# Mutations in a minibinder designed against a bacterial phage-related protein

The target is a phage-related protein from bacteria, possibly a single domain of it. Its binding site combines a helical face, including A20, Y23, A24, V27 and K28, with an exposed strand edge at L5 to I8.

Target sequence: MKIELKIIEYVADFLNDLPAELYARCVKKLKLFEEYGFFLTNTDLKKINKNLWELRTKNTRILMGKTGDTIWAVHAFYKKTNKTPKKEIDLAGKRLEKLKK

Starting binder sequence: MSELTPEEEEEEEELEEMFEELFEGEEKFREVAAEMAKAPKVKVGESMSFEDYMRQLVRNIRKALAQ

Structure prediction before any mutation:
């Protein structure tokens, strides 16, 4: 069953500024998530906390959250470490909470 | 089951073909990536479904290649 996936302006802007290969890899991974959803393995998709998941590419991370039946890509950033910085998690969480309101 | 115009049906087919090409191997992936990179950016106001974002990207690629 196909996932209802939406992206907010911040994430679209981040993608639009990526170098060509990174852009295409993010698009490819987003499509993979749309097709397979939460059946993706931890190589592609990691649960960060009860509200957030991280979609992974080689060099980027996209944070996503759920409202109702919709999954929202609410934050994106370049990977600098293996652990997602708290500031990125907090920012994604705040954006997700605004969508719930 | 959405109502698609004939043009939207063509765009859906082109979008699916593009995704198939992204998964075919590294050479084809790089060709598609280069085409995407030449397209105008997809403007998103507050939000957009990924489906609509990709349909607009296909339209932008068509325009970029036609010029």
């Amino acid at each position: 069953m196909k996932i209802e996936l939406k992206i907010i302006e911040y994430v679209a802007d981040f993608l639009n500024d990526l170098p060509a290969e990174l852009y295409a890899r993010c698009v490819k991974k987003l499509k993979l998530f749309e097709e397979y959803g939460f059946f993706l393995t931890n190589t592609d998709l990691k649960k960060i906390n009860k509200n957030l998941w991280e979609l992974r590419t080689k060099n980027t991370r996209i944070l996503m959250g759920k409202t109702g039946d919709t999954i929202w890509a609410v934050h994106a950033f370049y990977k600098k470490t293996n652990k997602t910085p708290k500031k990125e998690i907090d920012l994604a969480g705040k954006r997700l909470e605004k969508l719930k309101k | 089951m959405s109502e698609l115009t004939p043009e939207e049906e063509e765009e859906e087919e082109e979008l699916e073909e593009m995704f198939e090409e992204l998964f075919e191997g590294e050479e084809k992936f790089r060709e598609v990536a280069a085409e995407m990179a030449k397209a105008p950016k997809v403007k998103v106001g507050e939000s957009m479904s990924f489906e609509d974002y990709m349909r607009q990207l296909v339209r932008n690629i068509r325009k970029a290649l036609a010029q």

The 67-residue binder meets this site with three helices, a loop and a short strand. All structures and binding effects here are computed rather than measured, and may be mistaken. Mutations always refer to the binder. Each mutant is built on and compared with the running best, initially the starting design.

## F29E and M48F

Introduced together, F29E and M48F are predicted to impair binding severely. In helix 2, F29 packs against target A24, R25 and K28, whereas E29 forms salt bridges with the two basic residues. Strand position 48 keeps its backbone hydrogen bond to target I7. Charge pairing may be a poor substitute for aromatic packing, although neither mutation is tested alone.

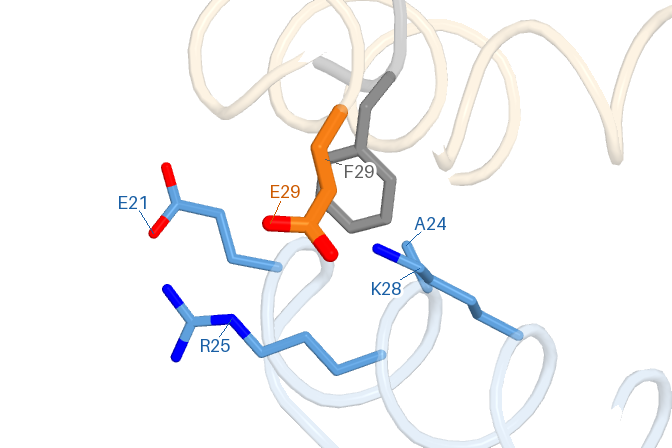
F29E beside target E21, A24, R25 and K28, with the old side chain gray, the new one orange and target residues blue. Only one of the repeated predictions is pictured each time, with dashes for its possible hydrogen bonds; a bond that most other predictions lack is treated as absent in the text.

## F19H and F50R

The predicted outcome for F19H with F50R is a large loss. The mutant cannot be placed on the target with confidence. Before mutation, F19 in helix 1 rests on target K31, and F50 in helix 3 packs against target L5, L30 and K31. Both replacements are more polar and plausibly disrupt this shared patch, but their contributions cannot be separated.

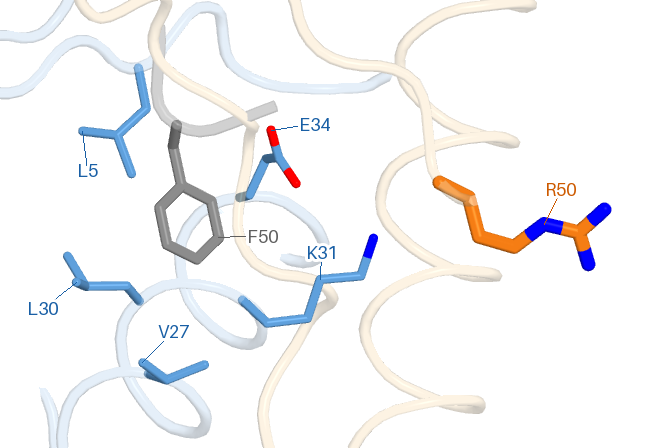
F50R, with the mutant overlaid on the earlier pose, near target L5, V27, L30, K31 and E34.

## L57R

Relative to the running best, L57R makes the modelled interaction much weaker. This helix 3 position trades packing on target Y23 for a hydrogen bond to it, and binder M36 loses contact with target A24. The tyrosine ring probably favors an uncharged packing partner.

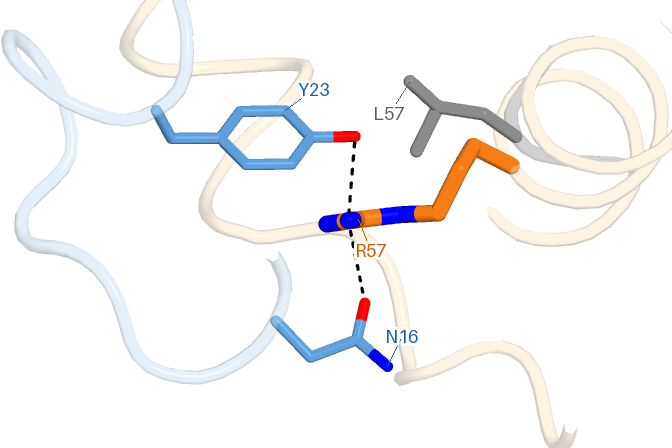
L57R with target N16 and Y23.

## A33V

With A33V introduced, predicted affinity rises. In helix 2, A33 only grazes target A20 and A24, while valine packs against target A20 and E21, apparently filling spare room. Binder K41 gains contact with target Y23 but loses its salt bridge to target D17, and binder M36 leaves target V27. This mutant becomes the running best.

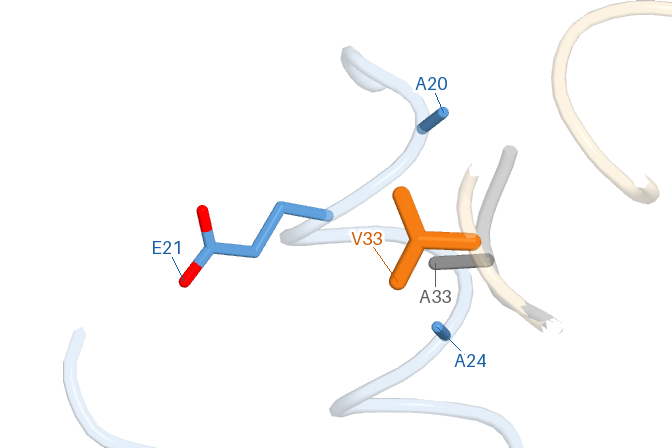
A33V with target A20, E21 and A24.

## K41R

Following K41R, the binder is expected to bind more weakly. Arginine preserves this loop position's packing on target N16 and Y23 and adds hydrogen bonds to the backbone of target L15, N16 and L18. These contacts do not explain the loss.

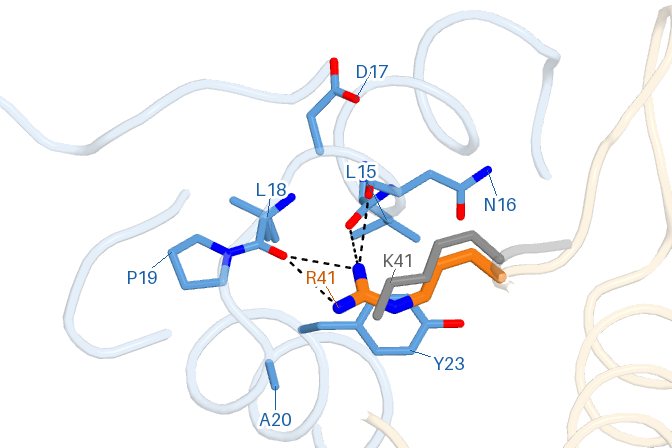
K41R with target L15 through A20 and Y23.

## V42P

V42P is classified as strongly affinity-reducing in the prediction. The loop's backbone hydrogen bond to target N16 disappears, P42 lies against target E9 and A12, and the binder shifts, losing helix 1 contacts with target K28 and L32. Proline has no amide hydrogen and restricts the backbone, either of which could unseat the loop.

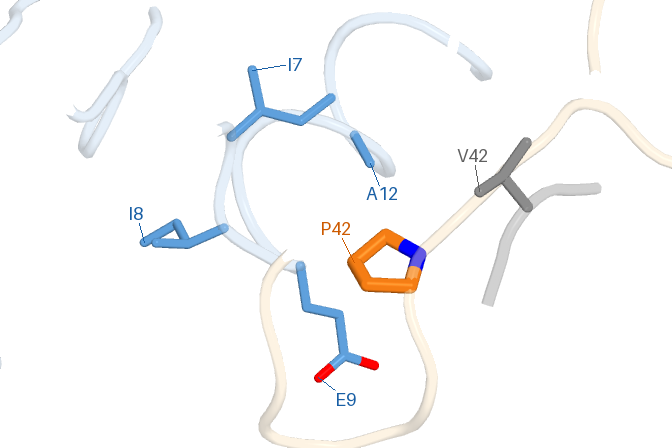
V42P, with the old binder overlaid on the new pose, near target I7, I8, E9 and A12.

## F23D

When introduced into this binder, F23D is predicted to impair binding. In helix 1, packing on target K28 and L32 gives way to a salt bridge with that lysine, and binder L22 loses its backbone hydrogen bond to it. Covering the lysine's hydrocarbon stem and the leucine appears more valuable than pairing with the charge.

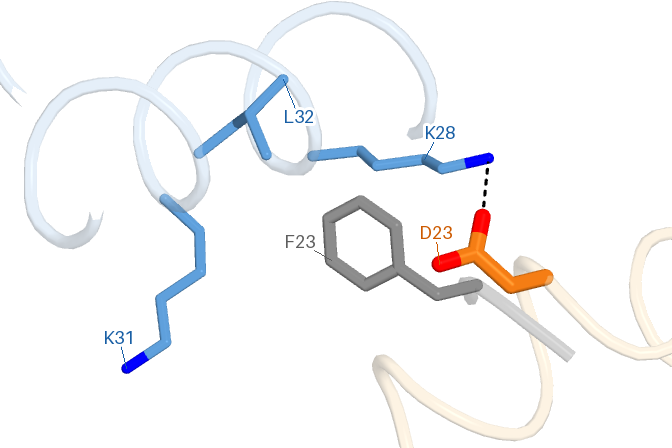
F23D with target K28, K31 and L32.

## R30H and S49D

The computed outcome for R30H with S49D is a large loss. In helix 2, R30 forms a salt bridge with target E21, which histidine scarcely reaches. On the strand, S49 makes little contact, while D49 pairs with target K6 but approaches the acidic target E4. The lost bridge or the new repulsion could contribute.

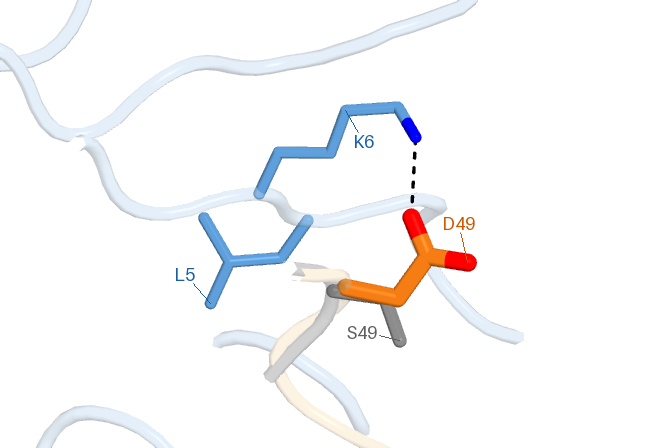
S49D with target L5 and K6.

## R30L and Y53W

Relative to the running best, R30L with Y53W leaves the predicted interaction about as strong. L30 has no stable target contact. In helix 3, W53 retains tyrosine's packing on target I7 and Y23 and its hydrogen bond to the latter, and extends to target A12 and L15. Either the salt bridge to target E21 is dispensable or the larger ring offsets its loss. Neither mutation is retained.

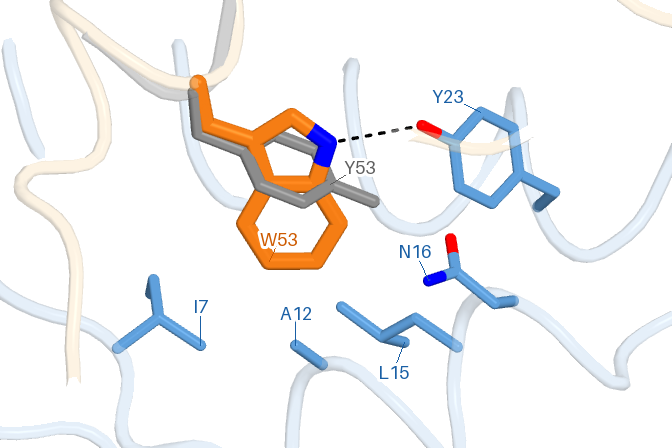
Y53W with target I7, A12, L15, N16 and Y23.

## V42H and E51N

With V42H and E51N introduced, modelled affinity falls. H42 keeps the backbone hydrogen bond to target N16, while position 51 in helix 3 exchanges a salt bridge with target K2 for a hydrogen bond to target E34. Binder E46 also loses its backbone pairing with target E9, so a disturbed loop may contribute.

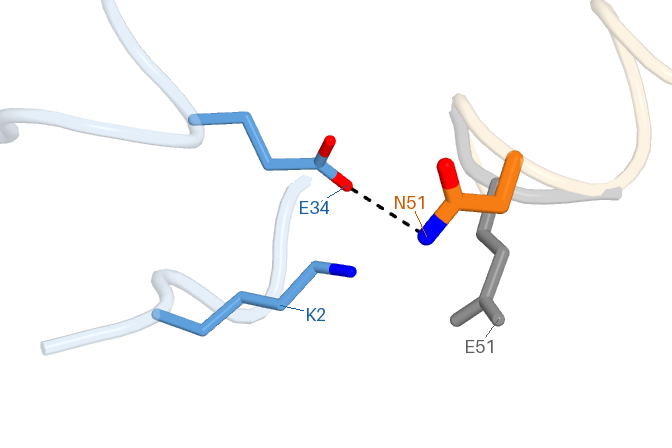
E51N with target K2 and E34.

## F29I

Following F29I, the binder is predicted to bind far more weakly. In the running best, F29 spans target E21, A24 and R25, but isoleucine reaches only the glutamate. Hydrophobicity alone seems insufficient, suggesting that this surface needs the ring's breadth.

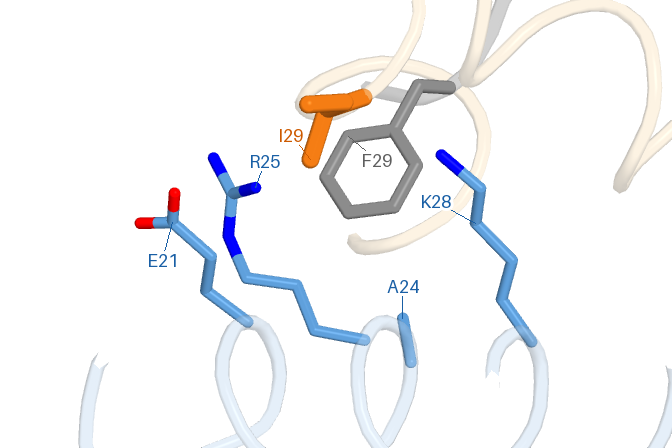
F29I with target E21, A24, R25 and K28.

## F29D

The computed classification of F29D is strongly affinity-reducing. Aspartate makes no lasting target contact despite the basic residues on this face, and binder F23 loses its packing on target L32. A short, charged side chain presumably cannot replace the ring's coverage.

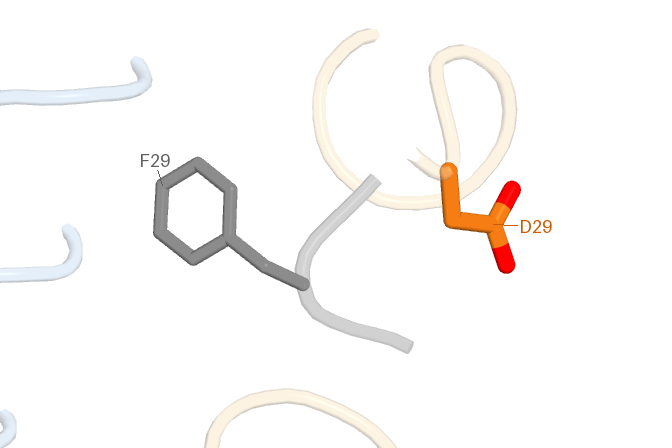
F29D, with the old binder overlaid on the new pose and no target residue close enough to be drawn.

## V44P

In this binder, V44P is predicted to impair binding severely. Loop residue V44 packs on target A12, whereas proline touches target E9 and the whole binder shifts. Binder F23 leaves target L32, and binder F29 leaves target E21. As at position 42, proline may force an unsuitable loop shape.

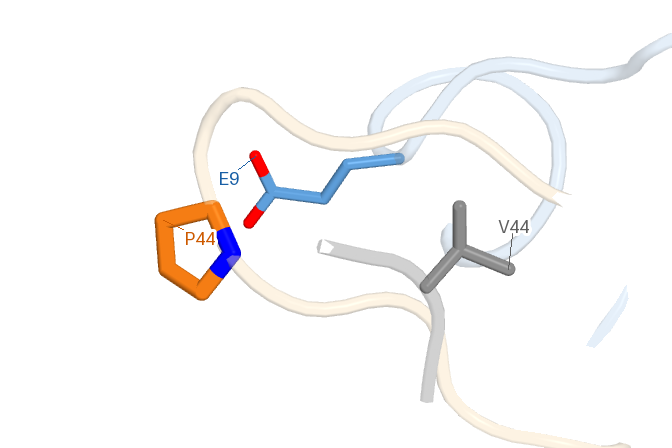
V44P, with the old binder overlaid on the new pose, beside target E9.

## F29M and R30K

The expected outcome for F29M with R30K is a large loss. M29 still packs on target A24 and R25, but neither new residue holds target E21. The result fits a preference for phenylalanine at position 29, though R30K may share responsibility.

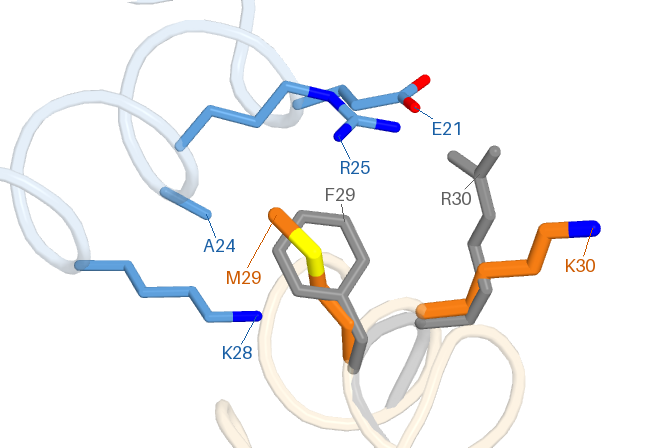
F29M and R30K with target E21, A24, R25 and K28.

## E51R and L57Y

Relative to the running best, E51R with L57Y makes the predicted interaction stronger. Position 51 switches its salt bridge from target K2 to target E34, despite approaching the like charge of target K31. Y57 maintains packing on target Y23, plausibly benefiting from an aromatic surface. In helix 1, binder E16 gains a salt bridge with target K31, and binder F19 and L22 gain packing on target V27 and K28, respectively. Neither mutation can be credited alone, and both join A33V in the running best.

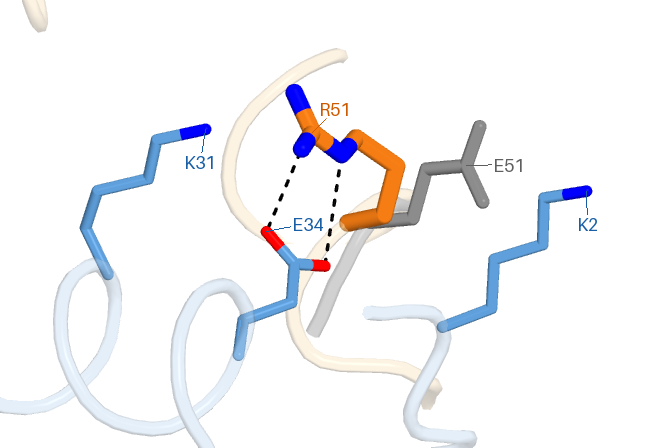
E51R with target K2, K31 and E34.

## K41R with R51 and Y57 present

With K41R introduced into this background, computed affinity holds about steady. Arginine again keeps the packing on target N16 and Y23 and bonds to the backbone of target L15, N16 and L18. The added bonds bring no evident benefit, perhaps because they only replace bonds to water. K41 is retained.

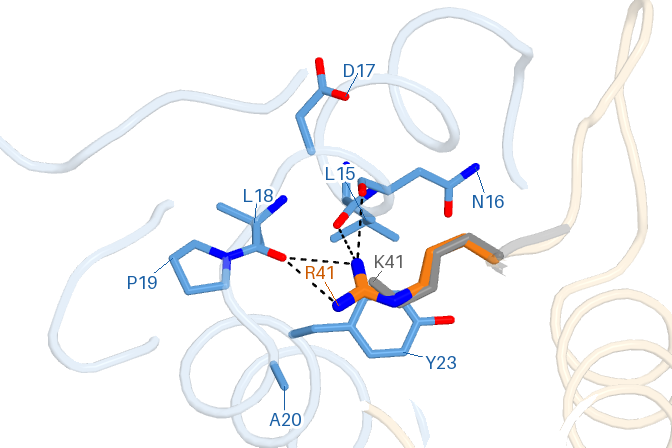
K41R in the updated binder, with target L15 through A20 and Y23.

## K41R and S47Y

Following K41R and S47Y, the binder is expected to bind about as strongly as before. R41 makes the same contacts as in the previous mutant. On the strand, S47 touches target W72, and tyrosine extends this contact to target K6 and I8. The broader packing gives no clear advantage, and neither mutation is kept.

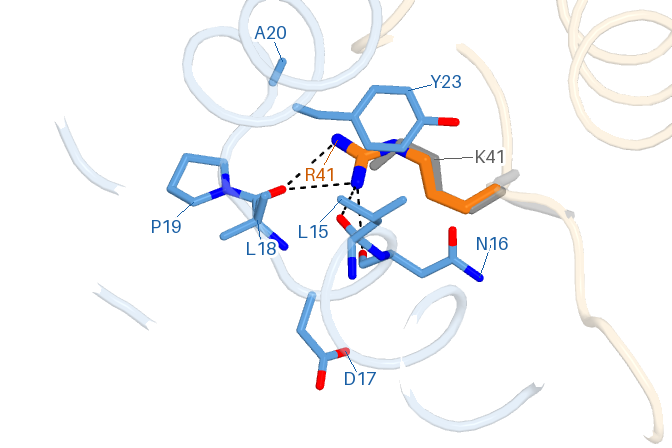
K41R in the double mutant, with target L15 through A20 and Y23.

## Final design and target preferences

The best design carries A33V, E51R and L57Y. Its interface is confidently modelled, and its predicted binding is far better than that of the starting design.

Final binder sequence: MSELTPEEEEEEEELEEMFEELFEGEEKFREVVAEMAKAPKVKVGESMSFRDYMRQYVRNIRKALAQ

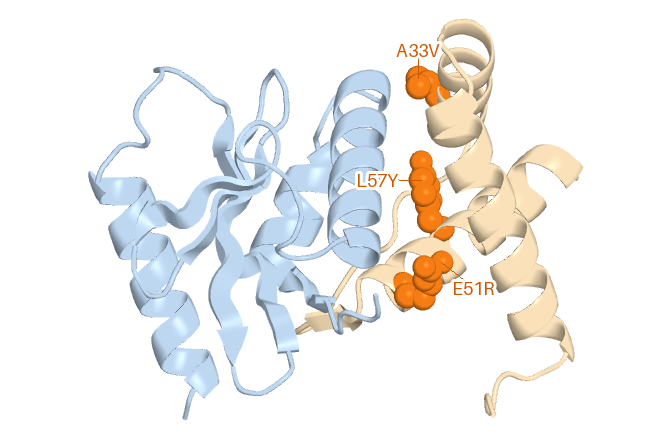
The final complex, with the target pale blue, the binder pale orange and side chains that differ from the start as orange spheres.

The predictions favor broad nonpolar coverage of the target's helical face, including the stems of its charged residues. Binder F29 over target A24 and R25, and binder F23 over target K28 and L32, are best kept as phenylalanine. Binder F19 and F50 also appear worth preserving, although they are only tested together. Valine is preferred to alanine at binder position 33, against target A20 and E21. Around target Y23, binder position 53 accommodates a large aromatic residue, and tyrosine at 57 is favored in combination with arginine at 51, which pairs with target E34.

The binder's loop and strand supply backbone hydrogen bonds, from V42 to target N16, E46 to target E9 and M48 to target I7, with F50 continuing the pairing to target L5. The predictions disfavor proline at binder positions 42 and 44, acidic residues in place of the rings at 23 and 29, and arginine at 57. Extra hydrogen bonds at 41 and extra bulk at 47 offer no predicted gain.